# Nanobody variants against a Bacillaceae WYL domain-containing protein

The target was a WYL domain-containing protein from Bacillaceae.

Target sequence: MNQLLEQYRVARIPIEMIYMANDGSITHRNIMALHINNKTMTAFCYLRQTKRTFLLENILSFRPLKKKYVNEVI

Starting nanobody, numbered sequentially along the chain: QVQLVESGGGLVQPGGSLRLSCAASGFTFDDDVEIWVRQAPGKGPEWIAYIEDDTSILRDDSTKGRFTISRDNAKNTLYLQMTSLKPEDTALYYCARIGFGEGGREYRGPGTQVTVSS

Every structure and binding outcome described here came from computation, not from experiment.

## F100W

Phe100, in the binder's CDR3, was replaced with tryptophan. The phenylalanine lay against target residues Glu16, Met17, Ile18, His28, Ser61 and Arg63. Introducing F100W increased the binder's predicted affinity for the target.

Trp100 kept all of those neighbours and also reached target Phe62, so the larger ring probably covered this patch of strands more fully. The variant became the running best.

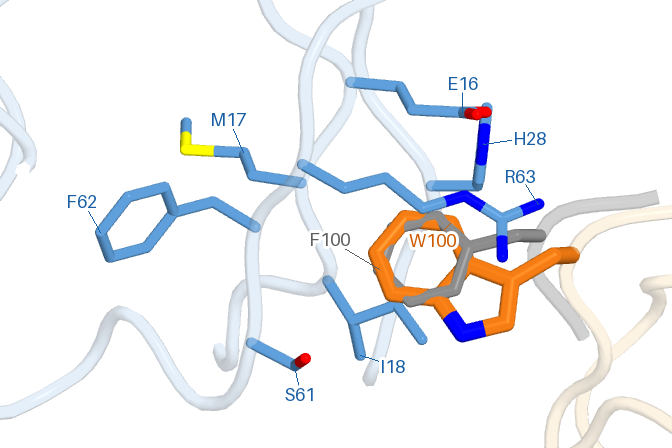
F100W, with the old side chain in gray, the new one in orange, and target Glu16, Met17, Ile18, His28, Ser61, Phe62 and Arg63 in blue. Each close-up shows one of several predicted models, with close polar atoms joined by dashes; only those that persist from model to model count as bonds in the text.

## E102P

Binder Glu102, a CDR3 residue with no consistent target contact, was changed to proline. From what the model said, E102P likely had little effect on binding.

Pro102 rested on target Tyr69, in a helix, but that contact brought no evident benefit. The running best stayed as it was.

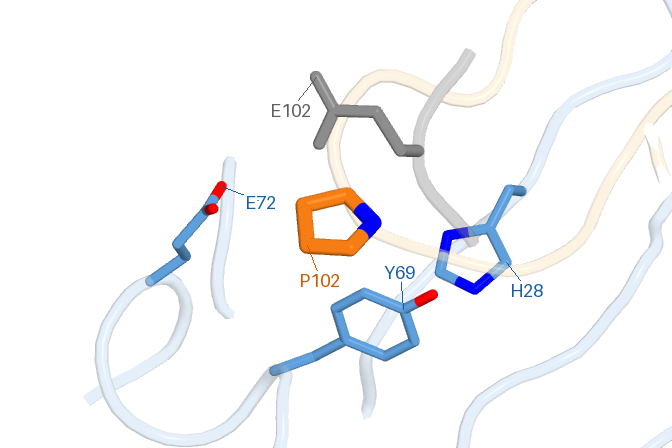
E102P near target His28, Tyr69 and Glu72, with the old binder laid onto the new pose.

## A96Y

Tyrosine replaced binder Ala96, a CDR3 residue that only grazed target Ile26. With A96Y, the binder's modelled hold on the target loosened.

Tyr96 packed against Ile26 and hydrogen-bonded to the backbone of target Gly24, while binder Arg108 lost its own bond to that backbone. The bulky ring may have displaced a better interaction than it supplied. Ala96 was kept.

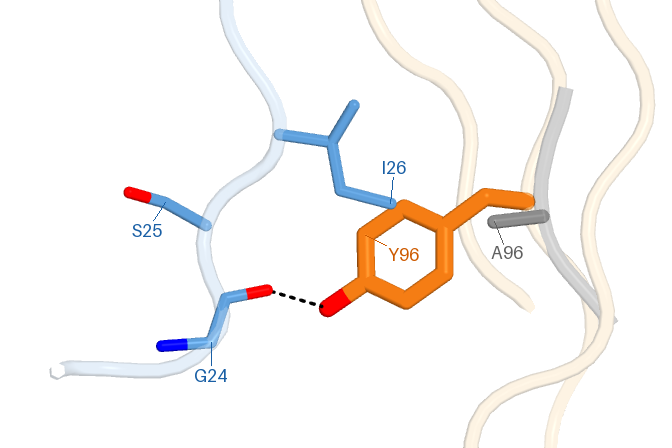
A96Y beside target Gly24, Ser25 and Ile26.

## F29S

Phe29, in the binder's CDR1, had no lasting contact with the target and was changed to serine. According to the prediction, the F29S variant bound about as well as the running best.

Ser29 did not engage the target either, which probably explained why losing a large aromatic group mattered so little. The replacement was not carried forward.

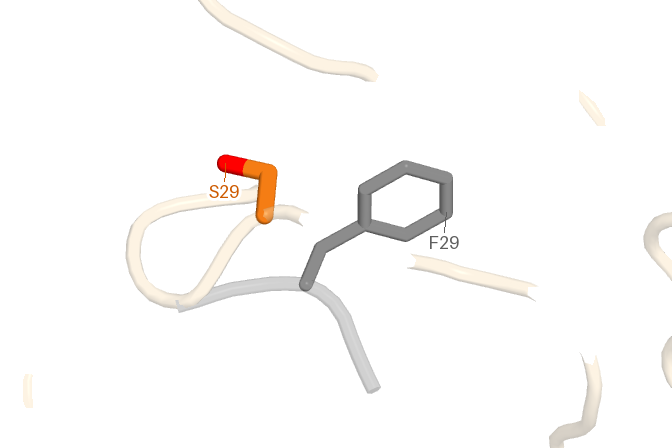
F29S, with no target residue close enough to be drawn.

## G99A

Binder Gly99, in CDR3, brushed target His28 and was replaced with alanine. The predicted effect of G99A on binding was roughly neutral.

Ala99 made only glancing contact with target Ile18. The added methyl group seemed to be tolerated without burying much surface, and Gly99 stayed.

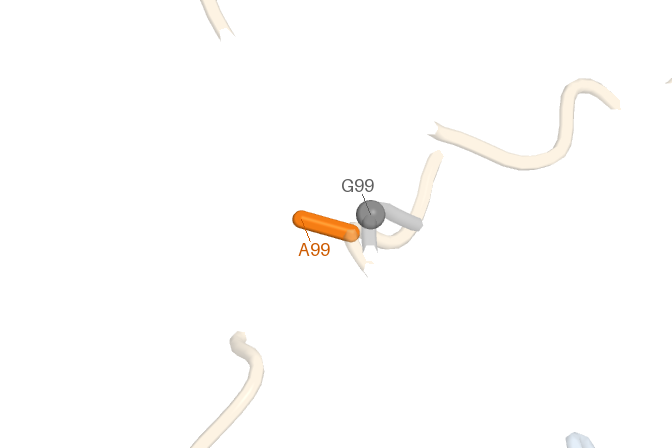
G99A, with no target residue near enough to be shown.

## R59A

Arg59, in the binder's CDR2, formed a salt bridge with target Glu57 and was cut back to alanine. Introducing R59A decreased the computed affinity.

Ala59 made no regular contact with the target. The likely cost was the loss of a long, positively charged partner for the glutamate. Arg59 was retained.

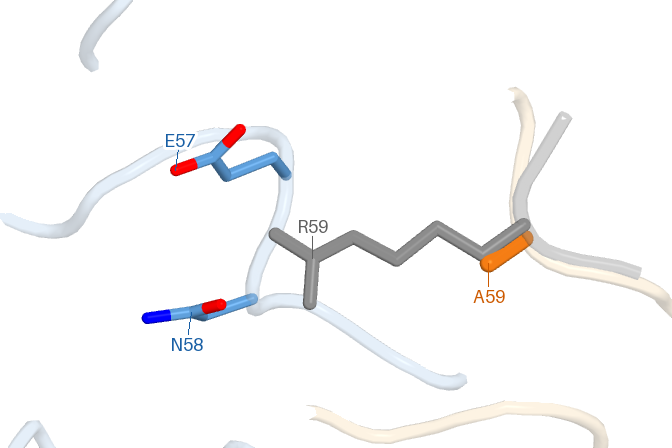
R59A opposite target Glu57 and Asn58.

## Y50M and I98Y

This variant put methionine at binder position 50 in CDR2 and tyrosine at position 98 in CDR3. Tyr50 had packed against target Leu60 and hydrogen-bonded to its backbone, while Ile98 had sat on target Ile18, Ile26 and Thr27. By the model's account, the pair likely diminished binding.

Met50 still touched Leu60 but had no hydroxyl for the hydrogen bond. Tyr98 kept Ile18 and Ile26 and met target His28 in place of Thr27. The missing bond, the altered packing or both could have been responsible, and neither replacement was kept.

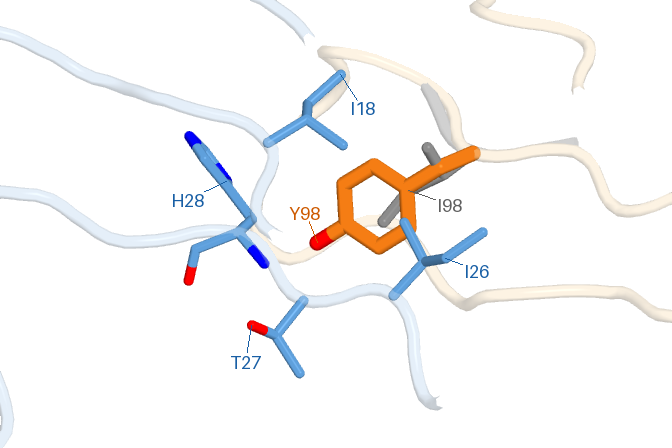
I98Y among target Ile18, Ile26, Thr27 and His28.

## I98L

Binder Ile98, which rested on target Ile18, Ile26 and Thr27, was exchanged for its isomer leucine. With I98L, the predicted hold on the target loosened sharply.

The variant could not be placed reliably on the target, so its contacts offered no explanation. Leucine is similarly hydrophobic but branches one carbon farther from the backbone, which suggested that shape mattered here, for packing or for the conformation of CDR3. Ile98 stayed.

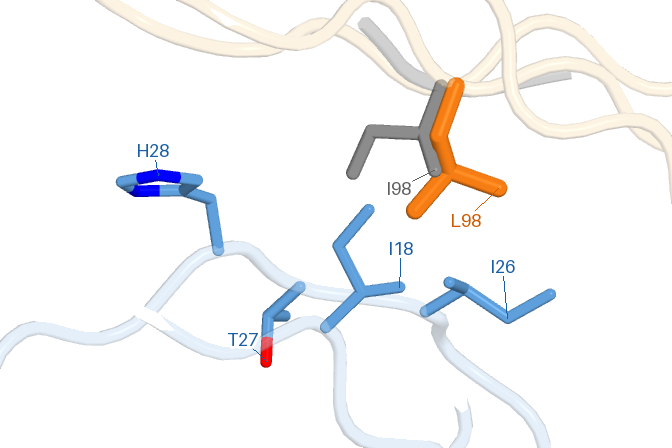
I98L laid onto the earlier design's pose, with target Ile18, Ile26, Thr27 and His28.

## R59N and W100V

Asparagine replaced binder Arg59, the salt-bridge partner of target Glu57, and valine replaced binder Trp100, which covered target Glu16 to Ile18, His28 and Ser61 to Arg63. According to the prediction, this variant bound far worse than the running best.

No trustworthy arrangement of the complex emerged. Removing a charge pair and a broad ring together plausibly left too little to anchor the binder, though their shares could not be separated. Both replacements were dropped.

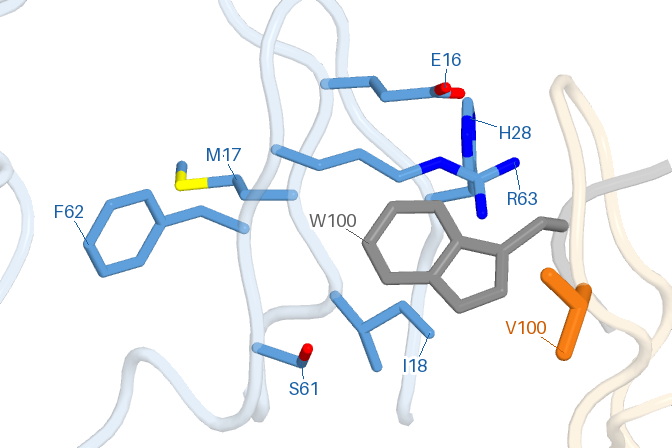
W100V laid onto the earlier design's pose, with target Glu16, Met17, Ile18, His28, Ser61, Phe62 and Arg63.

## E52T and R59Y

In the binder's CDR2, Glu52 became threonine and Arg59 became tyrosine. Glu52 had hydrogen-bonded to target Ser61, and Arg59 had paired with target Glu57. The computed effect on binding was strongly unfavorable.

The binder's position was too uncertain for new contacts to be assigned. Threonine lacks the carboxylate and tyrosine the positive charge, so both polar links may have suffered. The running best was unchanged.

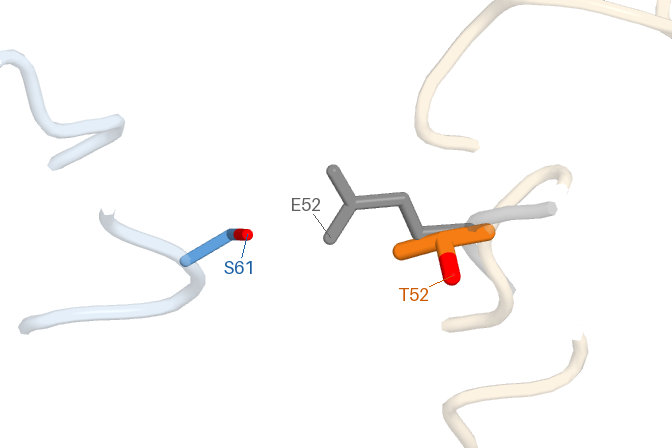
E52T laid onto the earlier design's pose, with target Ser61.

## R59H

Binder Arg59, salt-bridged to target Glu57, was changed to histidine. Introducing R59H lowered the expected affinity for the target.

His59 scarcely reached Glu57. Histidine is shorter than arginine and mostly uncharged near neutral pH, so, like alanine, it probably could not stand in for the salt bridge. Arg59 remained.

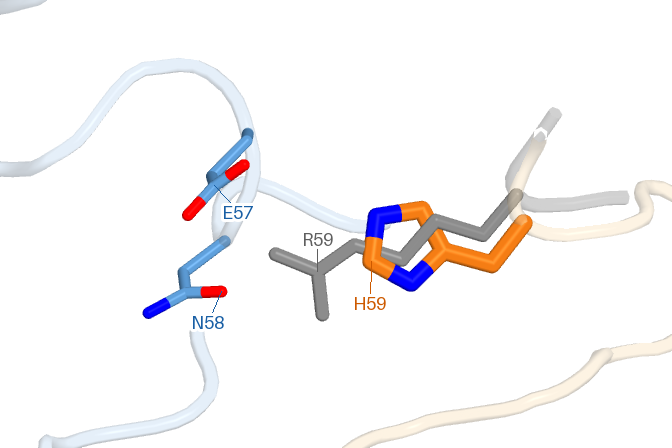
R59H facing target Glu57 and Asn58.

## E52D

Binder Glu52, hydrogen-bonded to target Ser61, was shortened to aspartate. From what the model said, E52D likely enhanced binding by a wide margin.

Asp52 bonded to the same serine, so the contacts alone did not explain the size of the gain. A shorter, less flexible side chain may have held the carboxylate in a better position at a lower cost in lost motion. E52D joined F100W in the running best.

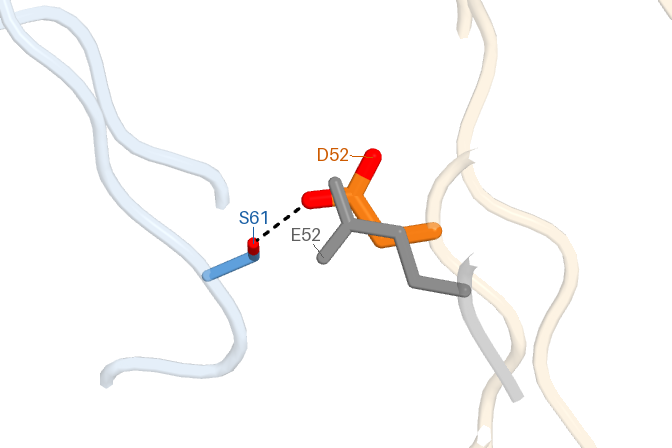
E52D next to target Ser61.

## W100N

Asparagine replaced binder Trp100, whose ring spanned target Glu16, Met17, Ile18, His28, Ser61, Phe62 and Arg63. With W100N, the binder's computed hold on the target became much looser.

Asn100 only skimmed His28, and contacts shifted elsewhere. Binder Asp31 lost a salt bridge to target Arg63, binder Tyr50 its bond to the target Leu60 backbone, and binder Asp52 its bond to Ser61. Tyr50 instead touched Ile18 and bonded to Ser61, while binder Glu102 bonded to the backbone of target Asn30. These new contacts evidently did not compensate, suggesting that the large ring both supplied packing and kept the surrounding interface aligned. Trp100 was kept.

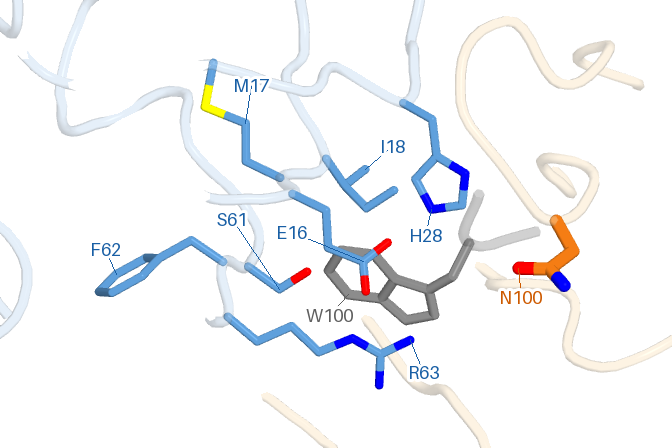
W100N with target Glu16, Met17, Ile18, His28, Ser61, Phe62 and Arg63.

## I57T and E102P

Binder Ile57, a CDR2 residue without a stable target contact, became threonine, and binder Glu102, which lightly touched target His28, became proline. According to the prediction, this variant bound better than the running best.

Thr57 likewise had no stable contact. Pro102 packed against the helical target residues Tyr69, Glu72 and Val73, and binder Arg59 gained a hydrogen bond to the backbone of target Glu57. The proline's wider footprint may have helped, but E102P alone had been about neutral before Asp52 was present. The gain could therefore have come from Thr57, from proline in its new setting, or from both. Both were carried into the running best.

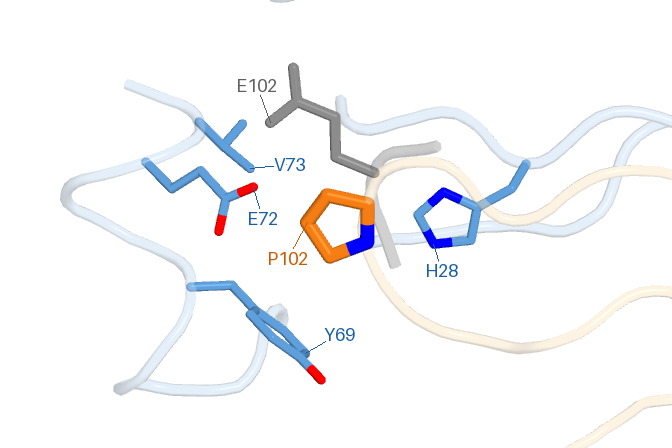
E102P with target His28, Tyr69, Glu72 and Val73.

## E106N

Binder Glu106, in CDR3, lay against target Ile26 and hydrogen-bonded to its backbone. It was replaced with asparagine. The modelled effect of E106N on binding was unfavorable.

Asn106 kept the hydrogen bond but lost the packing. The bonds from binder Arg59 to the target Glu57 backbone and from the binder Gly101 backbone to target His28 also disappeared. The shorter, neutral side chain may have altered how the binder sat. Glu106 was retained.

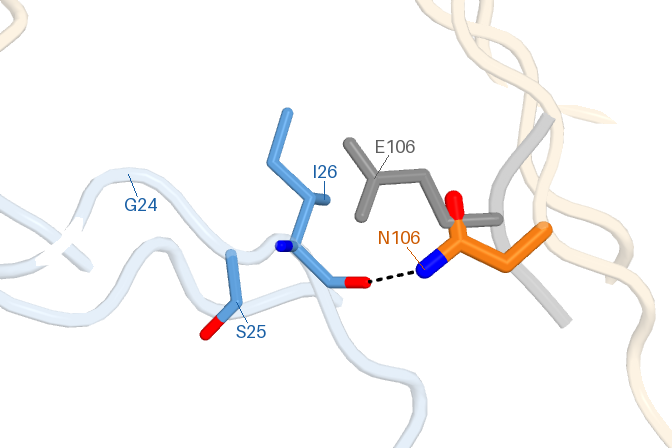
E106N alongside target Gly24, Ser25 and Ile26.

## D52G

Glycine replaced binder Asp52, the hydrogen-bond partner of target Ser61. Introducing D52G greatly decreased the predicted affinity.

Gly52 had no persistent target contact, and the backbone of binder Gly101 lost a hydrogen bond to target Glu16. Removing the carboxylate probably released an important anchor, and glycine may also have made CDR2 more mobile. Asp52 stayed.

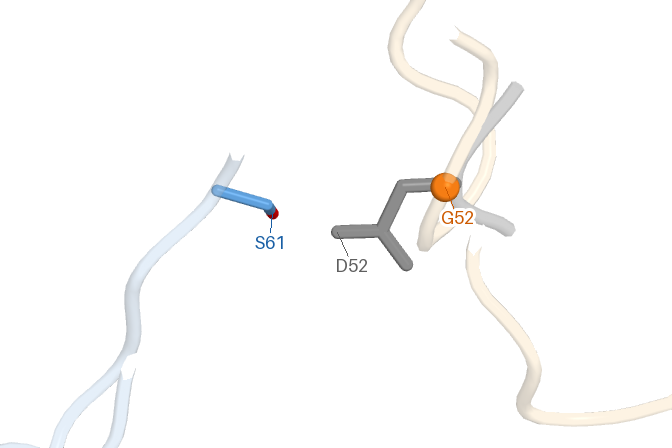
D52G near target Ser61.

## D53E

Binder Asp53, in CDR2, did not consistently touch the target and was lengthened to glutamate. As the model had it, D53E likely made little difference to binding.

Glu53 just reached target Arg63 without forming a salt bridge. The opposite charges apparently met too loosely to matter, and the running best kept Asp53.

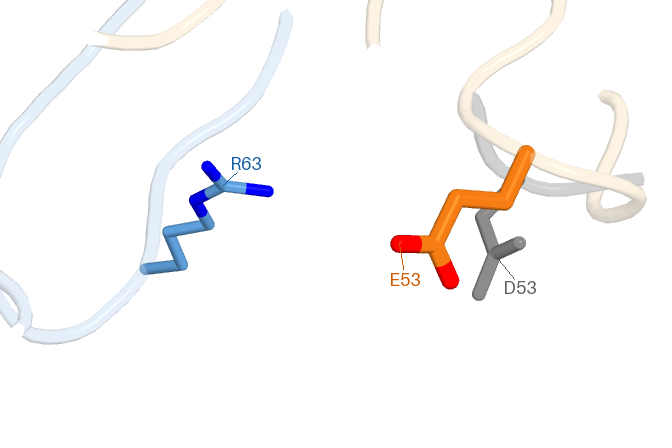
D53E near target Arg63.

## Y50D and D52T

Binder Tyr50 became aspartate and binder Asp52 became threonine. Tyr50 had packed against target Leu60 and Ser61 and bonded to the Leu60 backbone, while Asp52 had bonded to Ser61. With these replacements, the predicted hold on the target loosened severely.

The variant had no dependable placement from which to read contacts. Both replacements changed residues that gripped the same target strand, so that attachment may have failed, but neither could be blamed individually. Neither was adopted.

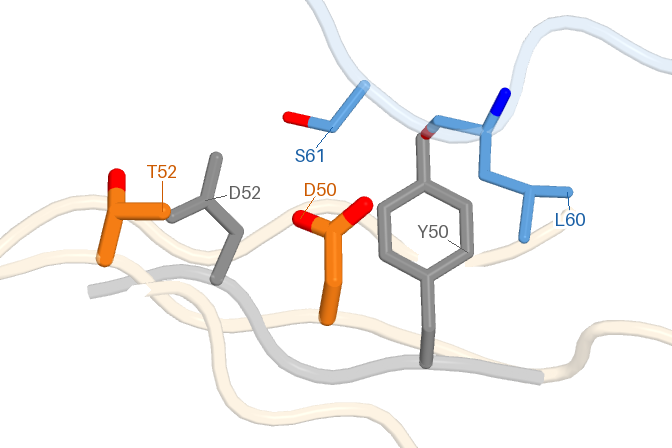
Y50D and D52T with target Leu60 and Ser61.

## The design with E52D, I57T, F100W and E102P

The best design overall carried E52D, I57T, F100W and E102P. It was predicted to bind far better than the starting nanobody, and its interface was modelled with confidence.

Final sequence: QVQLVESGGGLVQPGGSLRLSCAASGFTFDDDVEIWVRQAPGKGPEWIAYIDDDTSTLRDDSTKGRFTISRDNAKNTLYLQMTSLKPEDTALYYCARIGWGPGGREYRGPGTQVTVSS

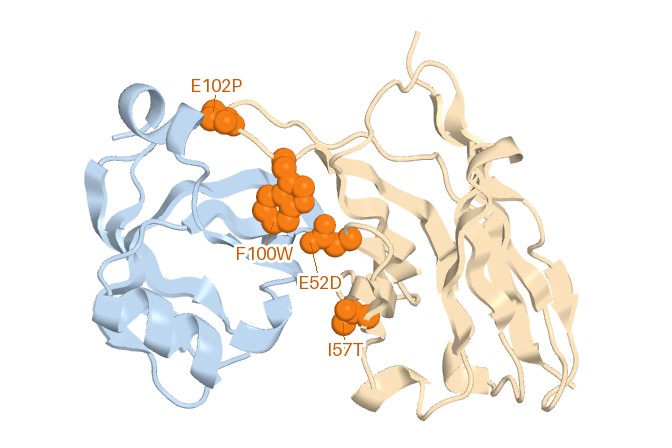
The whole final complex, with the target in pale blue, the binder in pale orange, and the side chains changed by E52D, I57T, F100W and E102P as orange spheres.

## What the predictions favored

The predictions favored a binder that covered the target's strands with well-fitted hydrophobic side chains and secured them with polar bonds. In CDR3, position 100 called for a large aromatic ring over target Glu16 to Ile18, His28 and Ser61 to Arg63, with tryptophan ahead of phenylalanine. Position 98 did best with isoleucine against target Ile18 and Ile26, and position 106 with a glutamate that both packed against Ile26 and bonded to its backbone. Binder Pro102 extended the interface to the target helix, although it was favorable only in a design that also had Thr57 and Asp52.

In CDR2, the preferred residues were a short, acidic aspartate at 52 for target Ser61 and a long, positive arginine at 59 for target Glu57. Binder Tyr50 supplied packing and a backbone hydrogen bond at target Leu60, though it was never replaced alone. In the final model, binder Asp31 also paired with target Arg63 and Lys66, and binder Val33, Ile35, Pro45 and Trp47 added packing, but none of these was varied.

The predictions argued against a small residue at binder position 100, leucine at 98, glycine at 52, asparagine at 106, loss of the positive charge at 59, and a bulky residue at 96 that cost binder Arg108 its bond to target Gly24. The replacements tried at binder positions 29, 53 and 99, which had little or no target contact, left predicted binding about the same.